# Designing a nanobody against a Xanthomonadaceae response regulator

The target was a Xanthomonadaceae response regulator, or possibly one domain of it: MGLDGKAVRVLLVEDEPTLMMVLEQAIAQVGYDVSKTAEDLPTALACAEEAAFDVAVLDVNLNGVESYPVADRLVELGVPFLFTTGLGANRLPDRFKGTPFLEKPFRLKEIAAALQSLRQELEVH

The starting nanobody, numbered sequentially rather than by an antibody scheme, was: QVQLVESGGGLVQPGGSLRLSCAASGFTFSKYEMNWYRQVPGQGLEWVTSIDVDGTTEYADSVKGRFTVSRDNPKSTVSLQMNSLKPEDTGVYYCMAEAPEILENIHWGQGTQVTVSS

Backbone model:
Amino acid sequence: MGLDGKAVRVLLVEDEPTLMMVLEQAIAQVGYDVSKTAEDLPTALACAEEAAFDVAVLDVNLNGVESYPVADRLVELGVPFLFTTGLGANRLPDRFKGTPFLEKPFRLKEIAAALQSLRQELEVH
Amino acid sequence: QVQLVESGGGLVQPGGSLRLSCAASGFTFSKYEMNWYRQVPGQGLEWVTSIDVDGTTEYADSVKGRFTVSRDNPKSTVSLQMNSLKPEDTGVYYCMAEAPEILENIHWGQGTQVTVSS
Repeated sequence: MGLDGKAVRVLLVEDEPTLMMVLEQAIAQVGYDVSKTAEDLPTALACAEEAAFDVAVLDVNLNGVESYPVADRLVELGVPFLFTTGLGANRLPDRFKGTPFLEKPFRLKEIAAALQSLRQELEVH
Repeated sequence: QVQLVESGGGLVQPGGSLRLSCAASGFTFSKYEMNWYRQVPGQGLEWVTSIDVDGTTEYADSVKGRFTVSRDNPKSTVSLQMNSLKPEDTGVYYCMAEAPEILENIHWGQGTQVTVSS
């Protein structure tokens, strides 16, 4: 049914090292594979071009810079993604207003539900 | 050492019922939110239900009205009553204990197979 029985691969973009580690563990615990990580905008853009992941989890703010160029590229590539934010979704540009998001701090069940939604989008494409 | 041991899985016909149980040891059971997750092969884990330390329950929409979670703190057990079972409820069911404040104190059981088939 899924991707040849292998875990769905996740690009995780997060600038805070402790939260990165926690999210890697949480994502793995709910059955997904964090295959790429990026902690700043240039690295995230480079990762987006490598196509070594199936879905992405993007922090909106990367060291004071928004991740929207990465999101724009993922839309062009047809890669499902969601945003994580500490400040709520009301600051998202109009072009991203329908994009799934998780507001920090979040629980494991919220992470699991969000990733399930992205997995379902993969199966449509 | 921390242990969560699920039991009560099996094969049942559509419309039937099963009761899962999870026995906990090695931690202060009454201080943890208890959860049930399930997994269909080739997919991630799906959250099914939670019961918090104060007994407050929460259910995924797909099981609401059919499943009931309960806990027995003196016996350190959490139970899942599953009624009106459907083929789409088939999967491995995992018990999980989570401390209320942080992702760091998560304990998983080994899982018990539930199969709903004619």

Every structure and outcome here is a computational prediction, and none comes from an assay.

## The binder's CDR3 loop

With L103K in place, the binder was predicted to fall far short of the baseline, our starting design. Leu103, in CDR3, had rested against the target's Val22, Arg107 and Leu108, whereas the lysine variant had no reliable pose. A positive charge probably suited neither the apolar side chains nor the arginine.

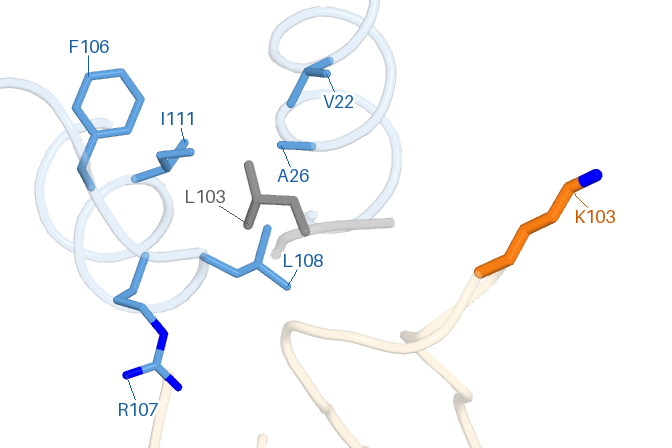
L103K is laid onto the earlier pose near the target's Val22, Arg107 and Leu108, with the old side chain gray, the new one orange and target residues blue. These views use one predicted model apiece and draw its polar contacts as dashes; the text counts only contacts that most of the models share.

Following E98Y, predicted binding was much weaker than the baseline's. The binder's Glu98 had formed a salt bridge with the target's Arg107, and with tyrosine the complex could not be modelled convincingly. Presumably a bulky, neutral ring was a poor replacement for that charge pair.

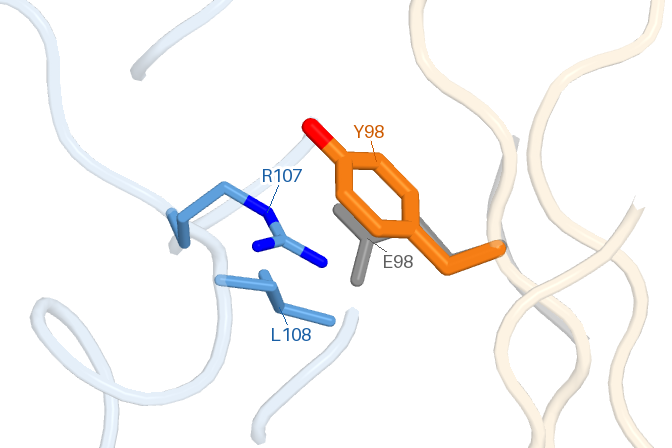
E98Y is laid onto the earlier pose beside the target's Arg107 and Leu108.

L103P came out as a likely looser binder than the baseline. Leucine's packing against the target's Val22, Arg107 and Leu108 gave way to an uncertain pose. Proline is apolar too, but it has less reach and constrains the backbone, and either could have mattered.

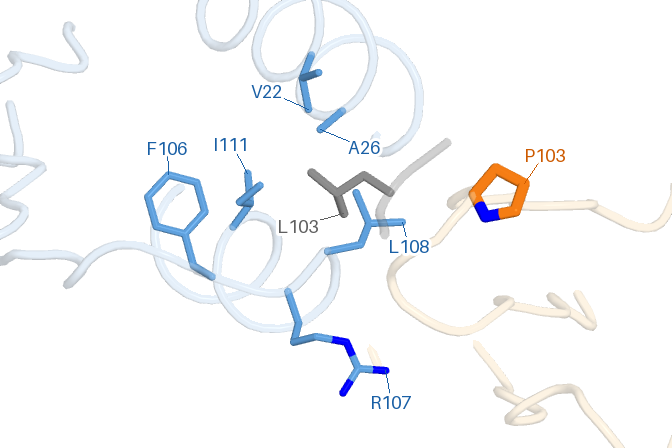
L103P is laid onto the earlier pose near the target's Val22, Arg107 and Leu108.

Against this target, P100E made for a better predicted binder. Both proline and glutamate only grazed the target's Arg107, so look at their neighbours. The binder's Glu98 now packed against that arginine, Ala99 made a backbone hydrogen bond to it, and Leu103 reached the target's Ala26. Removing proline may have let the loop settle. This variant became the baseline.

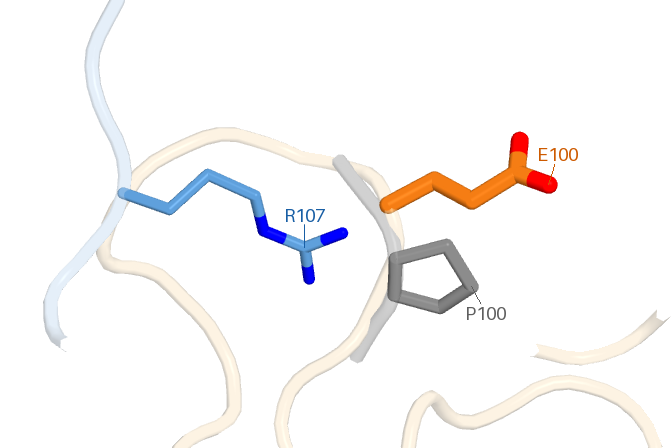
P100E is shown with the target's Arg107.

## CDR2 and CDR3 around the target's Arg107 to Lys109

With E58Y, the binder roughly matched the baseline in the predictions and was not kept. Glu58, in CDR2, had formed a salt bridge with the target's Lys109, which tyrosine merely brushed. Meanwhile, the binder's Glu100 gained a backbone hydrogen bond to the target's Arg107. Either that compensated, or the bridge was worth little.

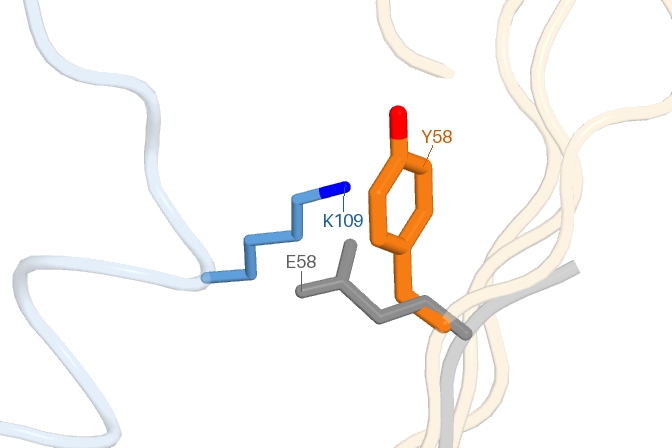
E58Y is shown with the target's Lys109.

After I106M, the target was expected to be bound far less well. Ile106, in CDR3, had lain against the target's Leu108, and methionine yielded no dependable pose. Both are hydrophobic, so isoleucine's stiffer, branched shape may have been what counted.

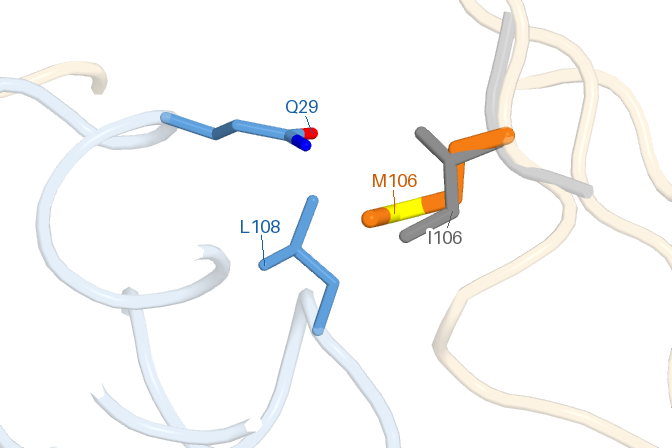
I106M is shown with the target's Gln29 and Leu108.

E58R gave a likely weaker binder than the baseline. The salt bridge to the target's Lys109 disappeared, and arginine found no lasting partner. The binder's Trp108 gained packing on the target's Gln29, but Leu103 left the target's Ala26. Since tyrosine had been tolerated, I would suspect repulsion from the lysine more than the missing bridge.

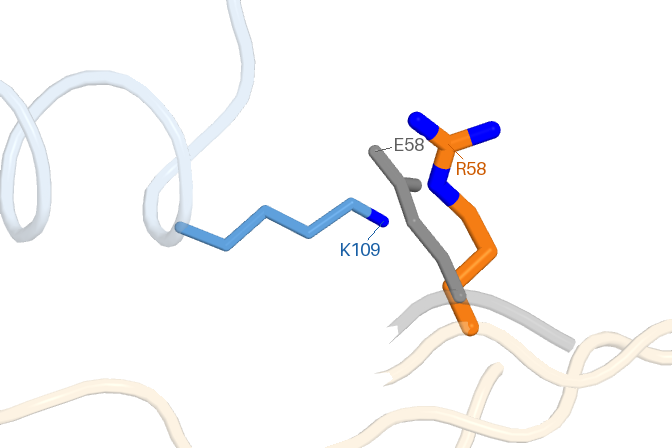
E58R is shown with the target's Lys109.

S50Y made for a far worse binder in the model. Ser50, in CDR2, had only skimmed the target's Lys109, yet tyrosine left the pose unresolved. There was probably too little room for a ring.

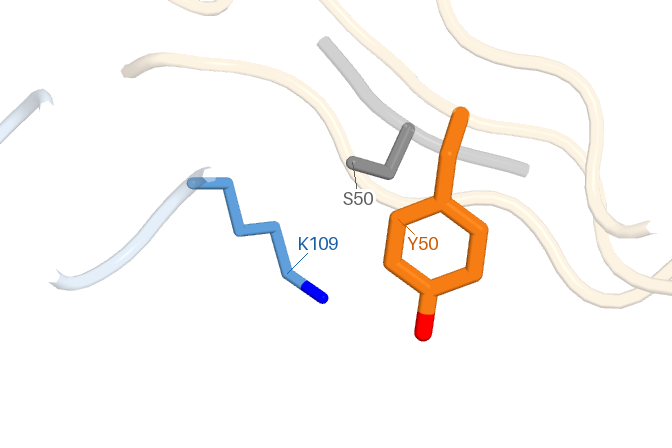
S50Y is shown with the target's Lys109.

With M96W, the binder was computed to trail the baseline badly. Met96, at the base of CDR3, had nestled against the target's Leu108, and no trustworthy pose emerged with tryptophan. Its rigid bulk may have crowded a space that flexible methionine could fit.

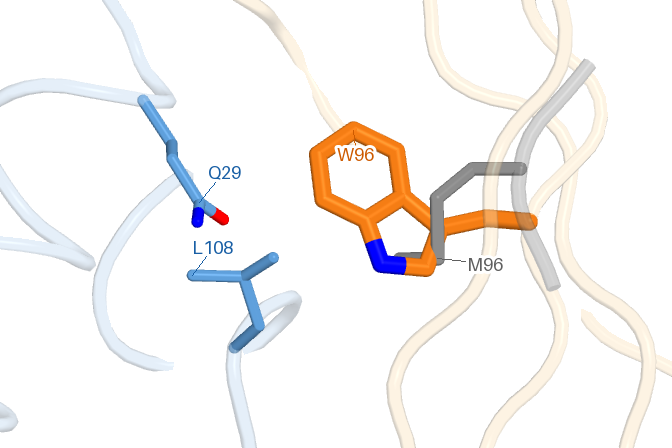
M96W is shown with the target's Gln29 and Leu108.

Following A99P, predicted binding dropped sharply. The binder's Ala99 had hydrogen-bonded to the target's Arg107 through its backbone, while the proline variant could not be placed with confidence. Proline restricts backbone angles and lacks an amide hydrogen, so it plausibly upset that arrangement.

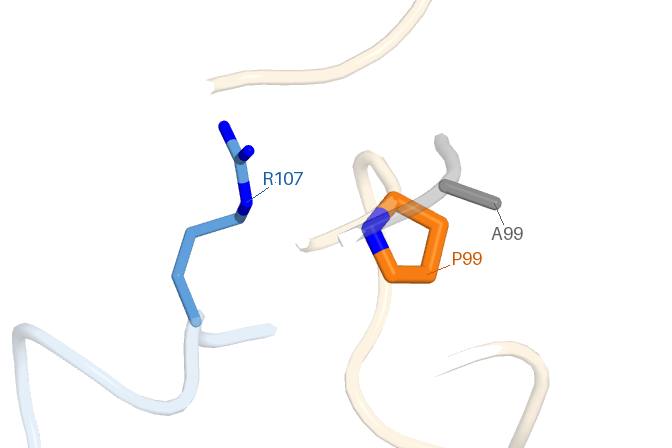
A99P is shown with the target's Arg107.

## CDR3 along the target's Lys104 to Arg107 loop

I102Y came out as likely tighter than the baseline. The binder's Ile102 had touched the target's Pro105, Phe106 and Arg107. Tyrosine gave up the arginine, kept the others, and reached Leu19 and Lys104. The binder's Leu103 also gained the target's Phe106, and Trp108 packed on the target's Gln29.

Notice the price. The binder's Glu98 lost its salt bridge and Ala99 its hydrogen bond, both to the target's Arg107, and framework Gln43 left the target's Arg119. The broader packing apparently outweighed all this, and I102Y joined P100E in the baseline.

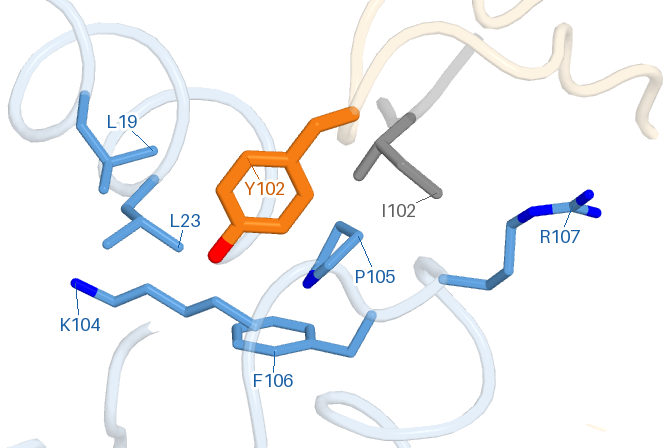
I102Y is shown with the target's Leu19, Lys104, Pro105 and Phe106.

Against the target, A99G made for a stronger predicted binder. Alanine by now had only a glancing contact with the target's Arg107, and glycine restored the backbone hydrogen bond, perhaps through its extra flexibility. In the framework, Glu46 gained packing on the target's Gln116, while Trp108 lost its packing on the target's Gln29. A99G was carried into the baseline.

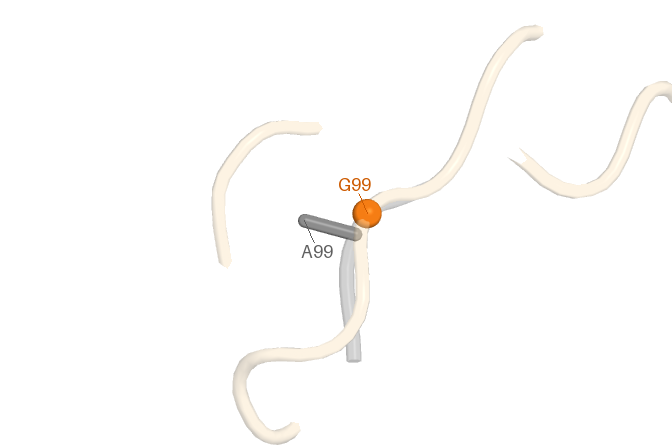
A99G is shown, with no target residue close enough to be drawn.

With L103I, the binder was predicted to underperform the baseline by a wide margin. Isoleucine kept the target's Val22, Phe106, Arg107 and Leu108 but traded Ala26 for Leu23, and the binder's Glu46 left the target's Gln116. Those shifts hardly explain so large a drop, though branching next to the backbone may have strained the loop.

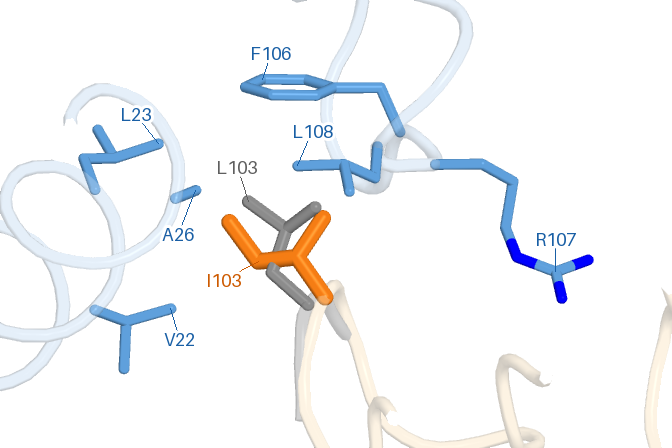
L103I is shown with the target's Val22, Leu23, Ala26, Phe106 and Leu108.

## The target's basic residues and the neighbouring apolar patch

Following S50E, the target was expected to be held less tightly than by the baseline. The binder's Ser50, by now hydrogen-bonded to the target's Lys109, gave way to a salt bridge. But the binder's Glu33 lost its own bridge to that lysine and its packing on Arg107. In the framework, Glu46 left the target's Gln116, while Trp108 regained packing on Gln29. The new acid seemingly displaced an existing partner, so once more a larger residue fitted poorly here.

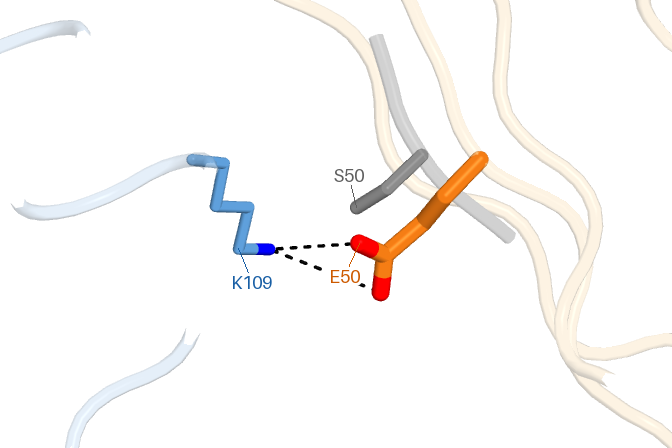
S50E is shown with the target's Lys109.

G99Q was likely a far looser binder than the baseline. Glycine's backbone hydrogen bond to the target's Arg107 vanished, and glutamine made no stable contact. The binder's Glu33 and Glu98 stopped packing on that arginine, and Ser50 lost its hydrogen bond to the target's Lys109, although Tyr37 gained packing there. Taken with alanine and proline, this suggested a position that needed to stay small and flexible.

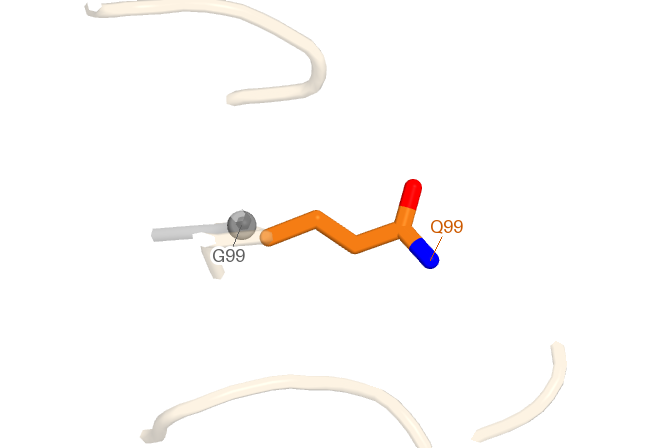
G99Q is shown, with no target residue near enough to appear.

Y102N made for a much poorer predicted binder. Tyrosine had covered the target's Leu19, Lys104, Pro105 and Phe106, and asparagine held on to none of them. The binder's Glu46 and Ser50 also lost their links to the target's Gln116 and Lys109, respectively. A short polar side chain presumably could not cover this largely apolar surface.

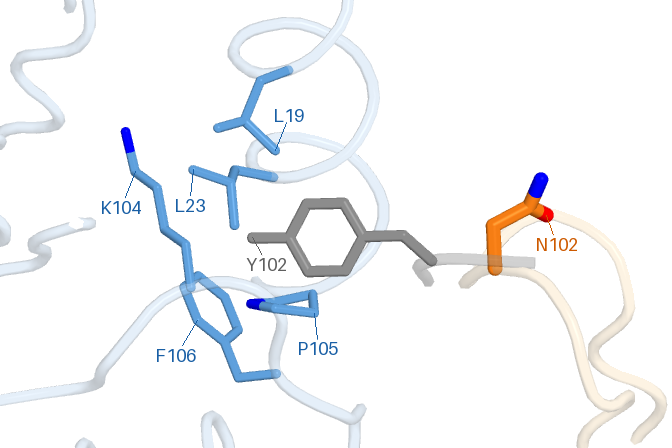
Y102N is shown with the target's Leu19, Lys104, Pro105 and Phe106.

With L103F, the binder fell below the baseline in the predictions. Phenylalanine kept all of leucine's partners on the target and added Leu23, so the contacts alone did not explain the decline. Alongside lysine, proline and isoleucine, it pointed to a site selective for leucine's shape.

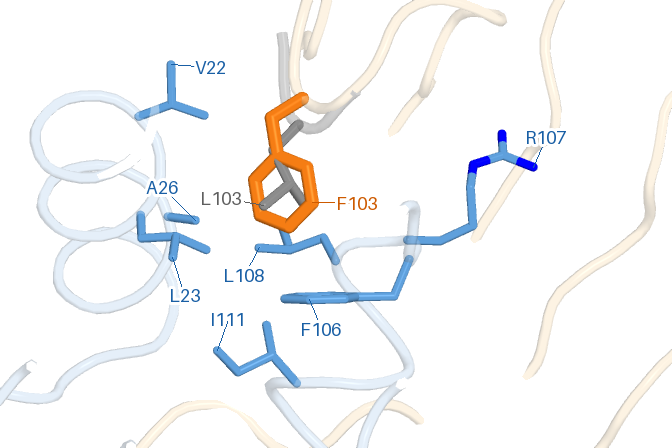
L103F is shown with the target's Val22, Leu23, Ala26, Phe106 and Leu108.

## What this target wants from a binder

The best design combined P100E, I102Y and A99G. It had a confidently modelled interface and was predicted to bind far better than the starting nanobody: QVQLVESGGGLVQPGGSLRLSCAASGFTFSKYEMNWYRQVPGQGLEWVTSIDVDGTTEYADSVKGRFTVSRDNPKSTVSLQMNSLKPEDTGVYYCMAEGEEYLENIHWGQGTQVTVSS

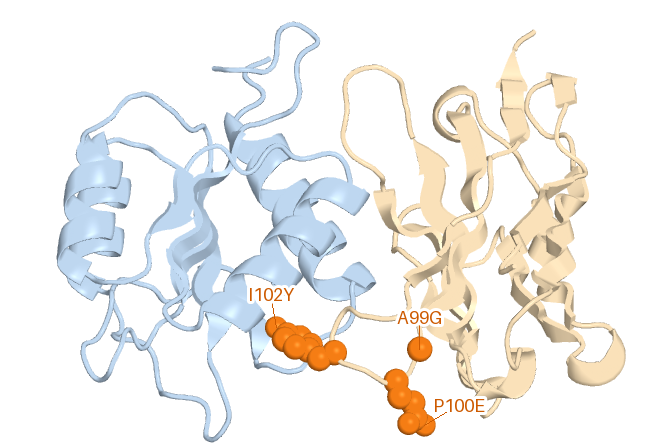
The whole final complex is shown with the target pale blue, the binder pale orange, and side chains that differ from the start as orange spheres.

So what did the predictions favor? First, closely fitted packing from CDR3: an aromatic Tyr102 over the target's Leu19 and Lys104 to Phe106, Leu103 against its Val22, Ala26 and Phe106 to Leu108, and Met96 and Ile106 against its Leu108.

Second, they favored acidic partners for the target's basic residues, with the binder's Glu98 at Arg107 and a small Ser50 beside Lys109. The binder's Glu33 bridged both, and its Glu58 could give way to tyrosine. Framework residues Tyr37, Leu45, Glu46, Trp47 and Trp108 completed the interface, though neither they nor Glu33 were varied.

Third, they favored a pliable CDR3, with glycine at 99 and glutamate rather than proline at 100. They disfavored positive charge at binder positions 58 and 103, added bulk at 50, 96 and 99, a short polar residue at 102, and even conservative substitutions at 103 and 106.